Design review: a minibinder against L-2-amino-thiazoline-4-carboxylic acid hydrolase

A tryptophan on a helix near the N-terminus is the landmark of this site on the target, a bacterial L-2-amino-thiazoline-4-carboxylic acid hydrolase. Aliphatic and charged side chains share its helix, and a short loop lies nearby. The binder is a 77-residue miniprotein. All structures here, and all verdicts on binding, are computed rather than measured.

Target sequence: MNEEELASRHIWVPKVRAAVKDRALWLLYLYRSFSEILPAQEVEARMRAAIRQFGARKGRNDAAGFNADKWADNHRNKGSADVFDSNQVRGTGHYEQQMQICPLVDLWREEGCSAVEVSLLCDIAMEGDRGRAEYHGLKMELPATLADGASCCRLIVTDPTA

Starting binder: MTFDELFAELEKASDKEEIESLIEETVFTLFEEGGAVKKMHRLTALAIKKGALETLSKALDPTIDFFFATGRDDFLN

Predicted starting complex, target first:
């Protein structure tokens, strides 16, 4: 990465991370607000459904023939790889991103959320990626997360077996 | 005006106030038609050449806030 690209990322990455934190704060406040009047299990189910629908909307905007390889390209080319400080592992019909920073988790911890609350909110937020994957018929797995104490979030995307 | 049209005008500009105004206008176009990361790299390189990096940095704040509020968050797509 050349000197100008580093300068660029030093400017925009923190600003986008701040915007992601604002989104995380909205998620936290909505969760707590509805939990005052609804059972926790119902609040969780409704939030998951809504965010899954948000993910499907992203899926509708993806390029034709969207697959694990194109997911990897988008993660880098759209800047998410810089925002989440991601390592990418690519194979035939298989992709893993290893996100070393998550501004959502950072925000919830800064707000004093318990480990249980951070874990739940992270998994709810991941419904977006699950909805996007479902839209394209891709398999998604999340075997480790920063929210649960791992050193990175491992998101795995696999093409259909045909 | 498109990113490419504004970028070309910025390349030609030598007046400080014109440079600052063009940077602000160009930043608003970063999230149109995709490619925001590459456009940001190009704009940063030009802003450095024009001595206007702080102007670019300040212009980005309201632009990112606007695009996140309206769902145009290409940096996260």
């Amino acid at each position: 990465m050349n000197e100008e690209e580093l300068a660029s990322r030093h400017i925009w990455v923190p600003k986008v991370r701040a915007a992601v934190k604002d989104r995380a704060l909205w998620l936290l406040y909505l969760y707590r607000s509805f939990s005052e009047i609804l059972p926790a299990q119902e609040v969780e189910a409704r939030m998951r459904a809504a965010i899954r629908q948000f993910g499907a909307r992203k899926g509708r905007n993806d390029a034709a023939g969207f697959n694990a390889d194109k997911w990897a390209d988008n993660h880098r080319n759209k800047g998410s790889a810089d925002v989440f400080d991601s390592n990418q592992v690519r194979g035939t019909g298989h992709y893993e991103q290893q996100m070393q920073i998550c501004p959502l988790v950072d925000l919830w911890r800064e707000e004093g959320c318990s480990a249980v609350e951070v874990s739940l909110l992270c998994d709810i937020a991941m419904e977006g990626d699950r909805g996007r994957a479902e839209y394209h018929g891709l398999k998604m797995e999340l075997p480790a997360t920063l929210a649960d104490g791992a050193s990175c979030c491992r998101l795995i995307v696999t093409d259909p077996t045909a | 005006m498109t990113f490419d049209e504004l970028f070309a005008e910025l390349e030609k500009a030598s007046d400080k106030e014109e440079i600052e105004s063009l940077i602000e206008e160009t930043v608003f176009t970063l999230f149109e038609e995709g490619g925001a990361v590459k456009k940001m790299h190009r704009l940063t390189a030009l802003a450095i050449k024009k001595g206007a990096l702080e102007t670019l940095s300040k212009a980005l704040d309201p632009t990112i806030d606007f695009f996140f509020a309206t769902g145009r968050d290409d940096f996260l797509n």

At the start, the binder's third helix sets V37 and M40 against that tryptophan, target W12. Its fourth helix runs past target K15, V16, A19, V20 and R23, and its tail reaches target R23, S80 and V83. Each variant is made from, and compared with, the best design so far, called the incumbent.

Variant 1. On this prediction, I64P would make binding far weaker. In the binder's fourth helix, I64 rests against target K15, whereas with proline no reliable complex emerges. Proline lacks a backbone amide hydrogen and probably distorts the helix that presents several interface residues.

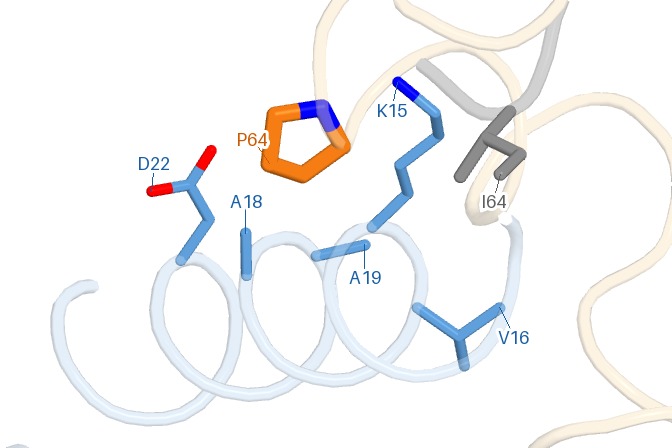
I64P laid onto the earlier design's pose near target K15, V16 and A19, with the old side chain gray, the new one orange and target residues blue. Throughout, dashed lines are the polar contacts of just the one model drawn; the discussion ignores those that don't recur across predictions.

Variant 2. Introduced into the incumbent, D74F produces essentially no change in predicted binding. Aspartate and phenylalanine at this tail position both merely graze target K78, so the ring appears to find nothing to bury itself against. Binder F75 adds a backbone hydrogen bond to target S80 without evident benefit, and D74 stays.

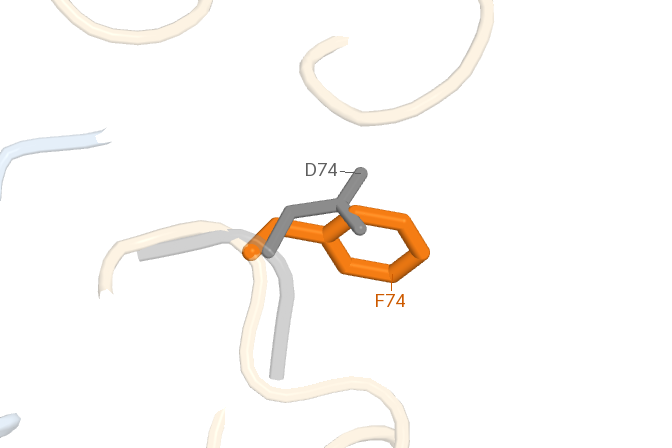
D74F, with no target residue close enough to be drawn.

Variant 3. Our model suggests that I64R severely hinders recognition of the target. Isoleucine lies against target K15, but the arginine variant cannot be placed with confidence. Arginine is comfortable in helices, so the likelier problem is a long, positive side chain beside a lysine, where compact hydrocarbon fitted before.

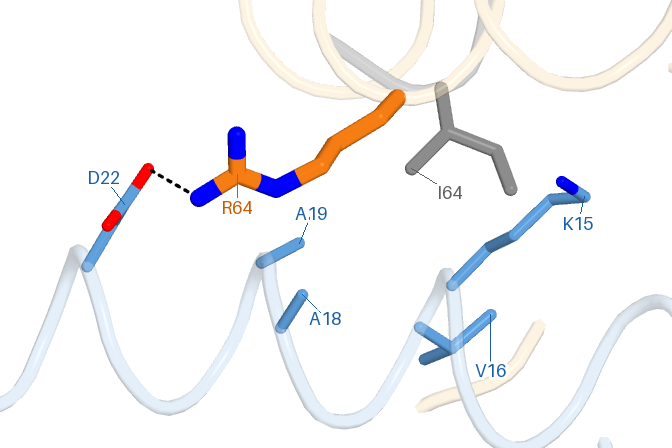
I64R beside target K15, V16, A19 and D22.

Variant 4. With H41F/I64V, the binder is expected to bind less tightly. In the third helix, H41 touches target E5 and S8 and hydrogen-bonds to the serine. Phenylalanine cannot make that bond and lies against target E4 and E5, while binder T44 loses target A7. V64 still reaches target K15. The missing hydrogen bond is a plausible cause, but the two replacements cannot be separated.

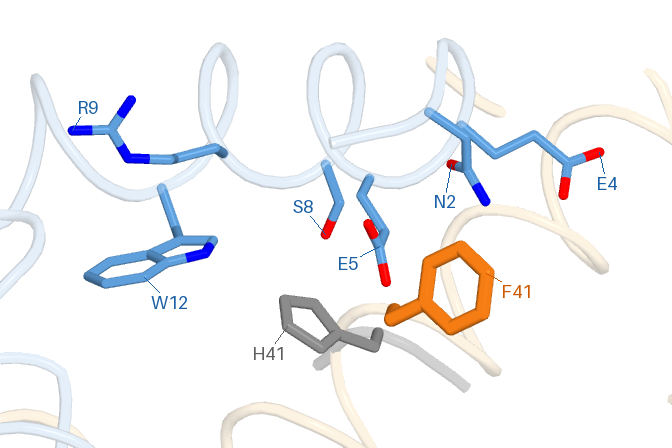
H41F among target E4, E5, S8 and W12.

Variant 5. F75Y is predicted to make binding weaker. In the tail, F75 leans on target W12 and V16, and its backbone bonds to that of target S80. Tyrosine keeps only a glancing contact with V16. Its hydroxyl may be unwelcome in this nonpolar spot, displacing the tail.

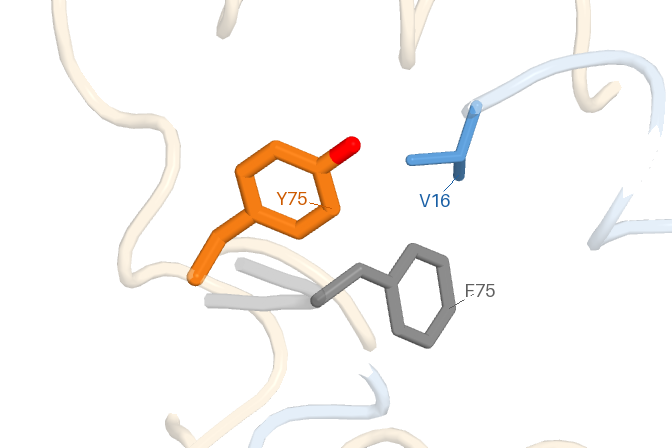
F75Y near target V16, with the old binder laid onto the new pose.

Variant 6. Placed in the incumbent, F68E produces a loss in computed binding. From the fourth helix, F68 covers target V16, A19, V20 and R23. Glutamate retains only A19, and the salt bridge from binder D73 to target R23 also disappears. Despite the nearby arginine, this patch seems to favor hydrophobic cover over an acid.

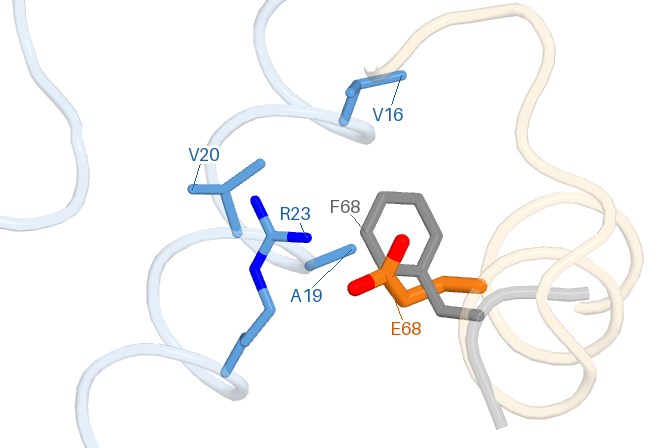
F68E facing target V16, A19, V20 and R23.

Variant 7. The model suggests that F68H hinders recognition. Histidine touches target A19 and hydrogen-bonds to its backbone, but gives up the phenylalanine's contacts with target V16, V20 and R23. The new bond apparently does not make up for a smaller, more polar ring.

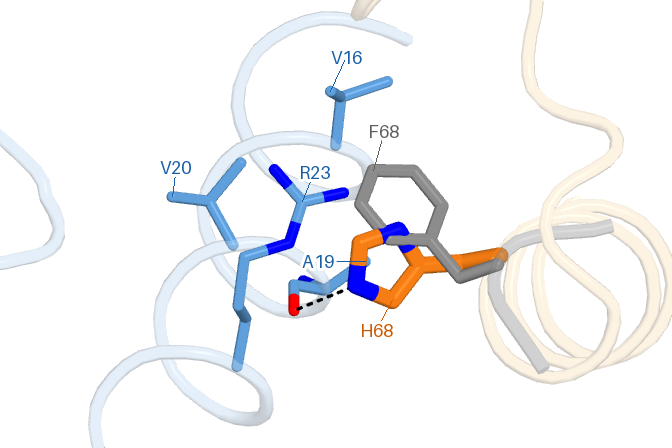
F68H with target V16, A19, V20 and R23.

Variant 8. With D73Y, the binder is expected to hold the target less tightly. The tail's D73 forms a salt bridge with target R23, whereas tyrosine only brushes target R23, F54 and K78. A charge pair seems to have been traded for a ring with no snug seat.

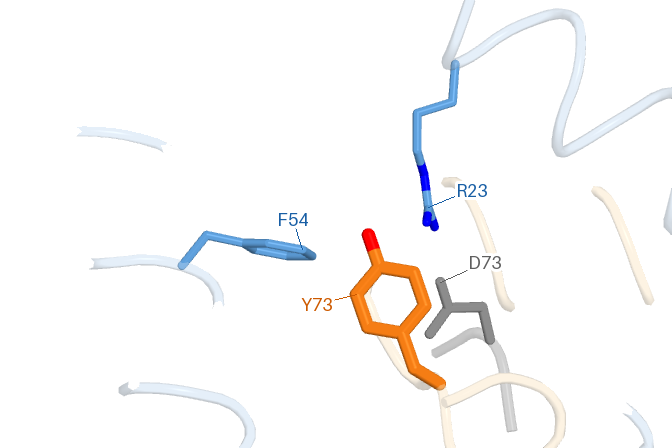
D73Y near target R23 and F54.

Variant 9. On this prediction, T70S would make binding far stronger. Neither threonine nor serine, at the end of the fourth helix, keeps steady contact with the target. Elsewhere, binder V37 gains a backbone-to-backbone hydrogen bond with target N77, and binder T44 loses target A7. Removing a branched side chain might let the helix end settle differently, but the contacts do not explain so large a gain. T70S is carried forward.

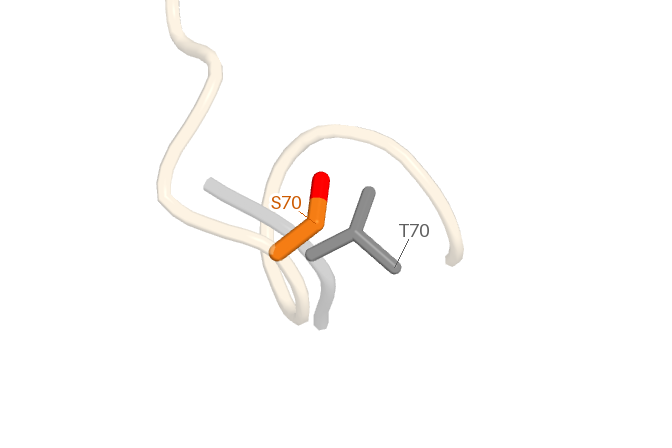
T70S, with no target residue near enough to show.

Variant 10. Introduced into the new incumbent, A36P/F68S produces a predicted loss in binding. In the loop before the third helix, A36 makes a backbone hydrogen bond with target N77, which proline exchanges for simple packing. Serine at 68 scarcely reaches target A19 and leaves V16, V20 and R23 behind. Binder V37 picks up target G79, yet each replacement removes something, and either could be responsible.

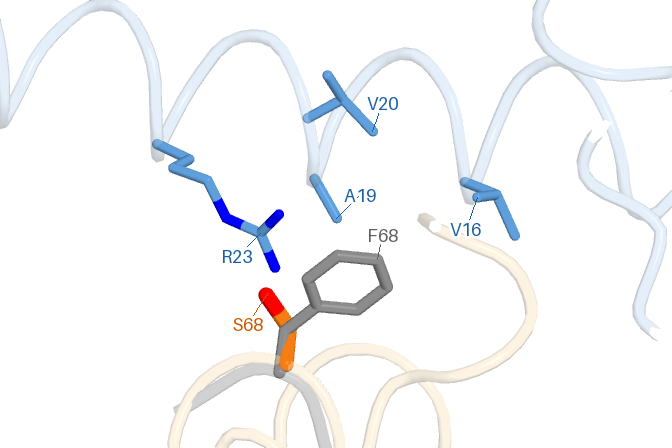
F68S opposite target V16, A19, V20 and R23.

Variant 11. Our model suggests that F68Y greatly hinders recognition. Tyrosine stays on target V16 and A19 but no longer packs against V20 or R23, making a backbone hydrogen bond with R23 instead. Binder L76 also loses its backbone bond with target K78. The hydroxyl may suit this nonpolar patch poorly, although these modest shifts do not fully account for the size of the loss.

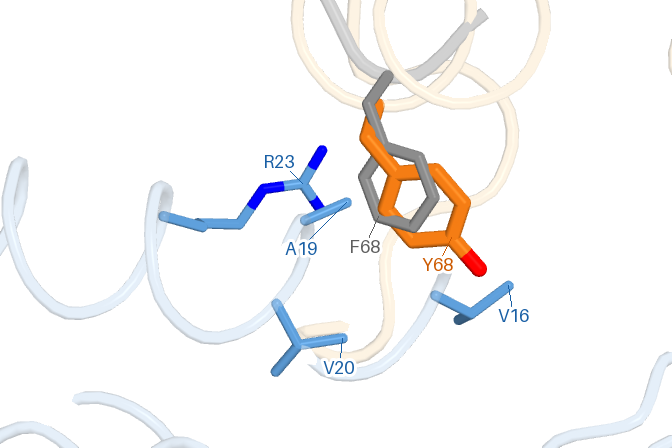
F68Y alongside target V16, A19, V20 and R23.

Variant 12. With L53E, the binder is expected to bind more tightly. Both side chains at this fourth-helix position lie against target I11, so the visible changes are elsewhere. Binder V37 gains packing with target K78, and binder D74 and F75 gain backbone hydrogen bonds with target K78 and G79, respectively. Binder F68 loses target V20, and binder L76 loses its bond to K78. An acid may complement the basic residues along the target helix, but no new salt bridge appears. L53E joins T70S in the incumbent.

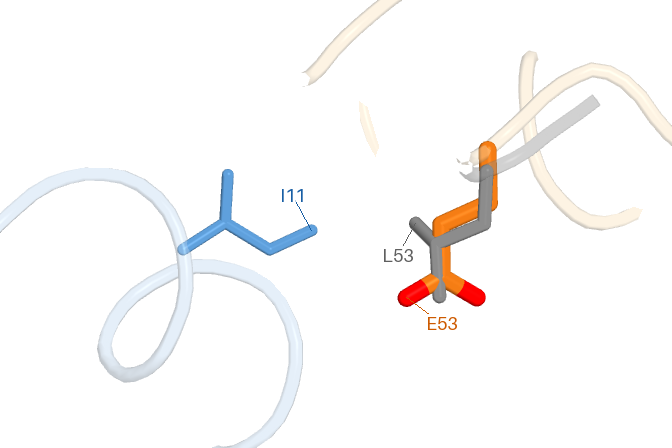
L53E next to target I11.

Variant 13. M40F/I64V is predicted to make binding far weaker. In the incumbent, M40 sits against target W12 and I64 against target K15 and V16, while the variant has no dependable binding mode. A rigid ring may crowd the tryptophan where flexible methionine fits, and valine may underfill its site. Neither replacement is tested alone.

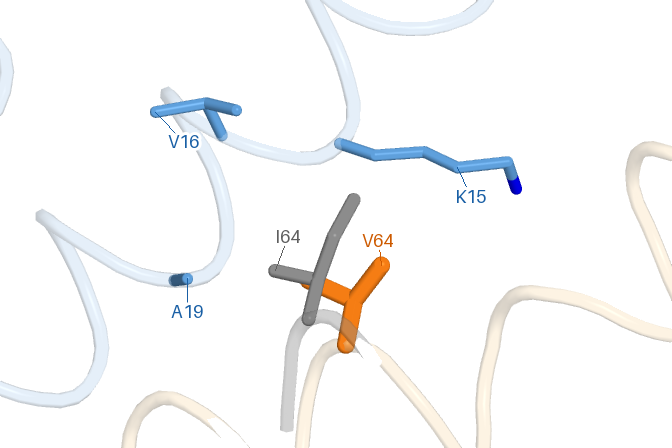
I64V near target K15, V16 and A19.

Variant 14. In the incumbent, D74E produces a loss in modelled binding. D74 now makes a backbone hydrogen bond with target K78, which glutamate only skims. Binder F75 and L76 lose their backbone bonds to target G79, and L76 its bond to target S80, although binder F68 regains packing with target V20 and R23. With charge unchanged, the extra length probably unsettles this arrangement of the tail. Phenylalanine was tolerated here earlier, when the position was hardly engaged.

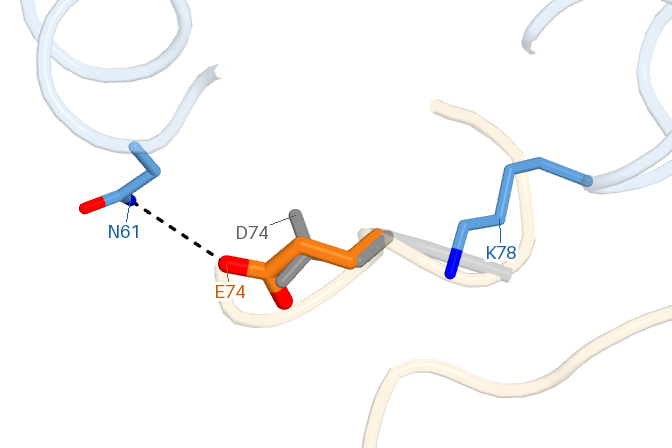
D74E with target N61 and K78.

Variant 15. The model suggests that F68D strongly hinders recognition. The incumbent's F68 covers target V16 and A19 and has a backbone hydrogen bond with R23, but aspartate yields no trustworthy complex. A short, charged side chain presumably cannot cover the patch and is costly to bury there.

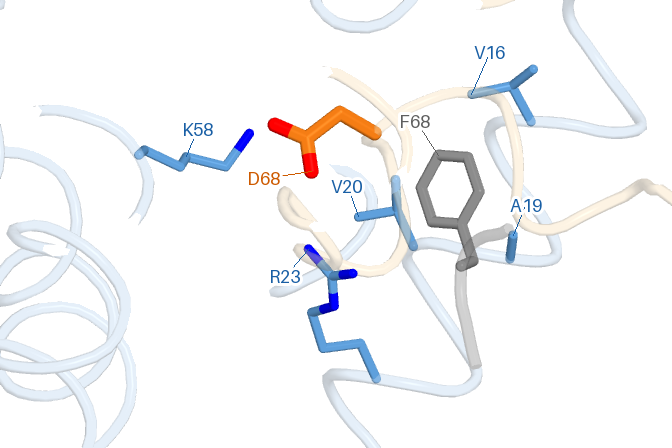
F68D laid onto the earlier design's pose, with target V16, A19, V20, R23 and K58.

Variant 16. With G35F/T44Y, tighter binding is expected. In the loop before the third helix, G35 hardly meets target K78, whereas phenylalanine settles against target W12 and K78 and makes a backbone hydrogen bond with the lysine. On the helix, Y44 gives up threonine's hydrogen bond to target S8 but spreads across E4, A7, S8 and I11. Binder V37, A45 and E53 release target K78, E4 and I11, respectively, all now touched by the new rings. Binder F68 recovers target V20, and binder D74 gains packing with target K58 and a hydrogen bond to target N61. Broader coverage plausibly explains the gain, though neither replacement can be credited alone. Both are kept.

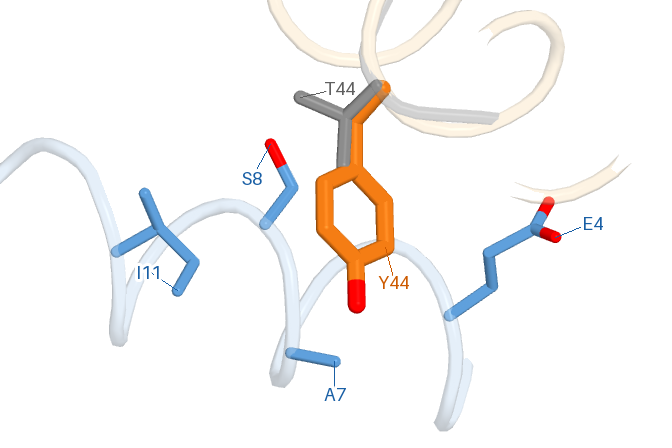
T44Y across from target E4, A7, S8 and I11.

The best design overall is G35F/T44Y/L53E/T70S, which has a confidently modelled interface and is predicted to bind far better than the start.

Final binder: MTFDELFAELEKASDKEEIESLIEETVFTLFEEGFAVKKMHRLYALAIKKGAEETLSKALDPTIDFFFASGRDDFLN

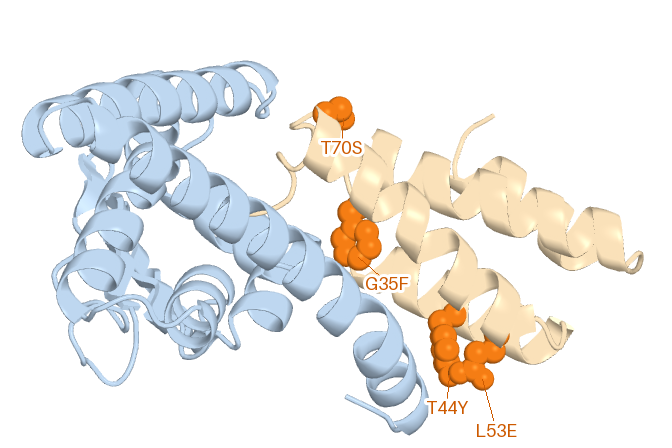
The final complex, with the target pale blue, the binder pale orange and side chains that differ from the start as orange spheres.

The predictions favor a binder that covers the target helix from E4 to R23, with nonpolar side chains at the center. Binder position 68 prefers phenylalanine over target V16, A19 and V20, and position 64 prefers isoleucine against target K15 and V16. Binder F35, V37, M40 and L60 surround target W12, and aromatic rings at 35 and 44 are favored as a pair.

Polar contacts border this core. Binder H41 hydrogen-bonds to target S8, binder D61 pairs with target K15, and binder D73 pairs with target R23 and K58. The binder's terminal N77 bonds to target W71, N74 and H75, though tail contacts shift between designs and deserve caution. Serine at binder 70 and glutamate at 53 are favored for reasons their own contacts do not reveal.

In the binder, the predictions argue against polar or charged groups at 68, even a tyrosine hydroxyl, against proline or arginine at 64, and against tyrosine at 73 or 75. They also favor keeping the short acid at 74 over lengthening it to glutamate.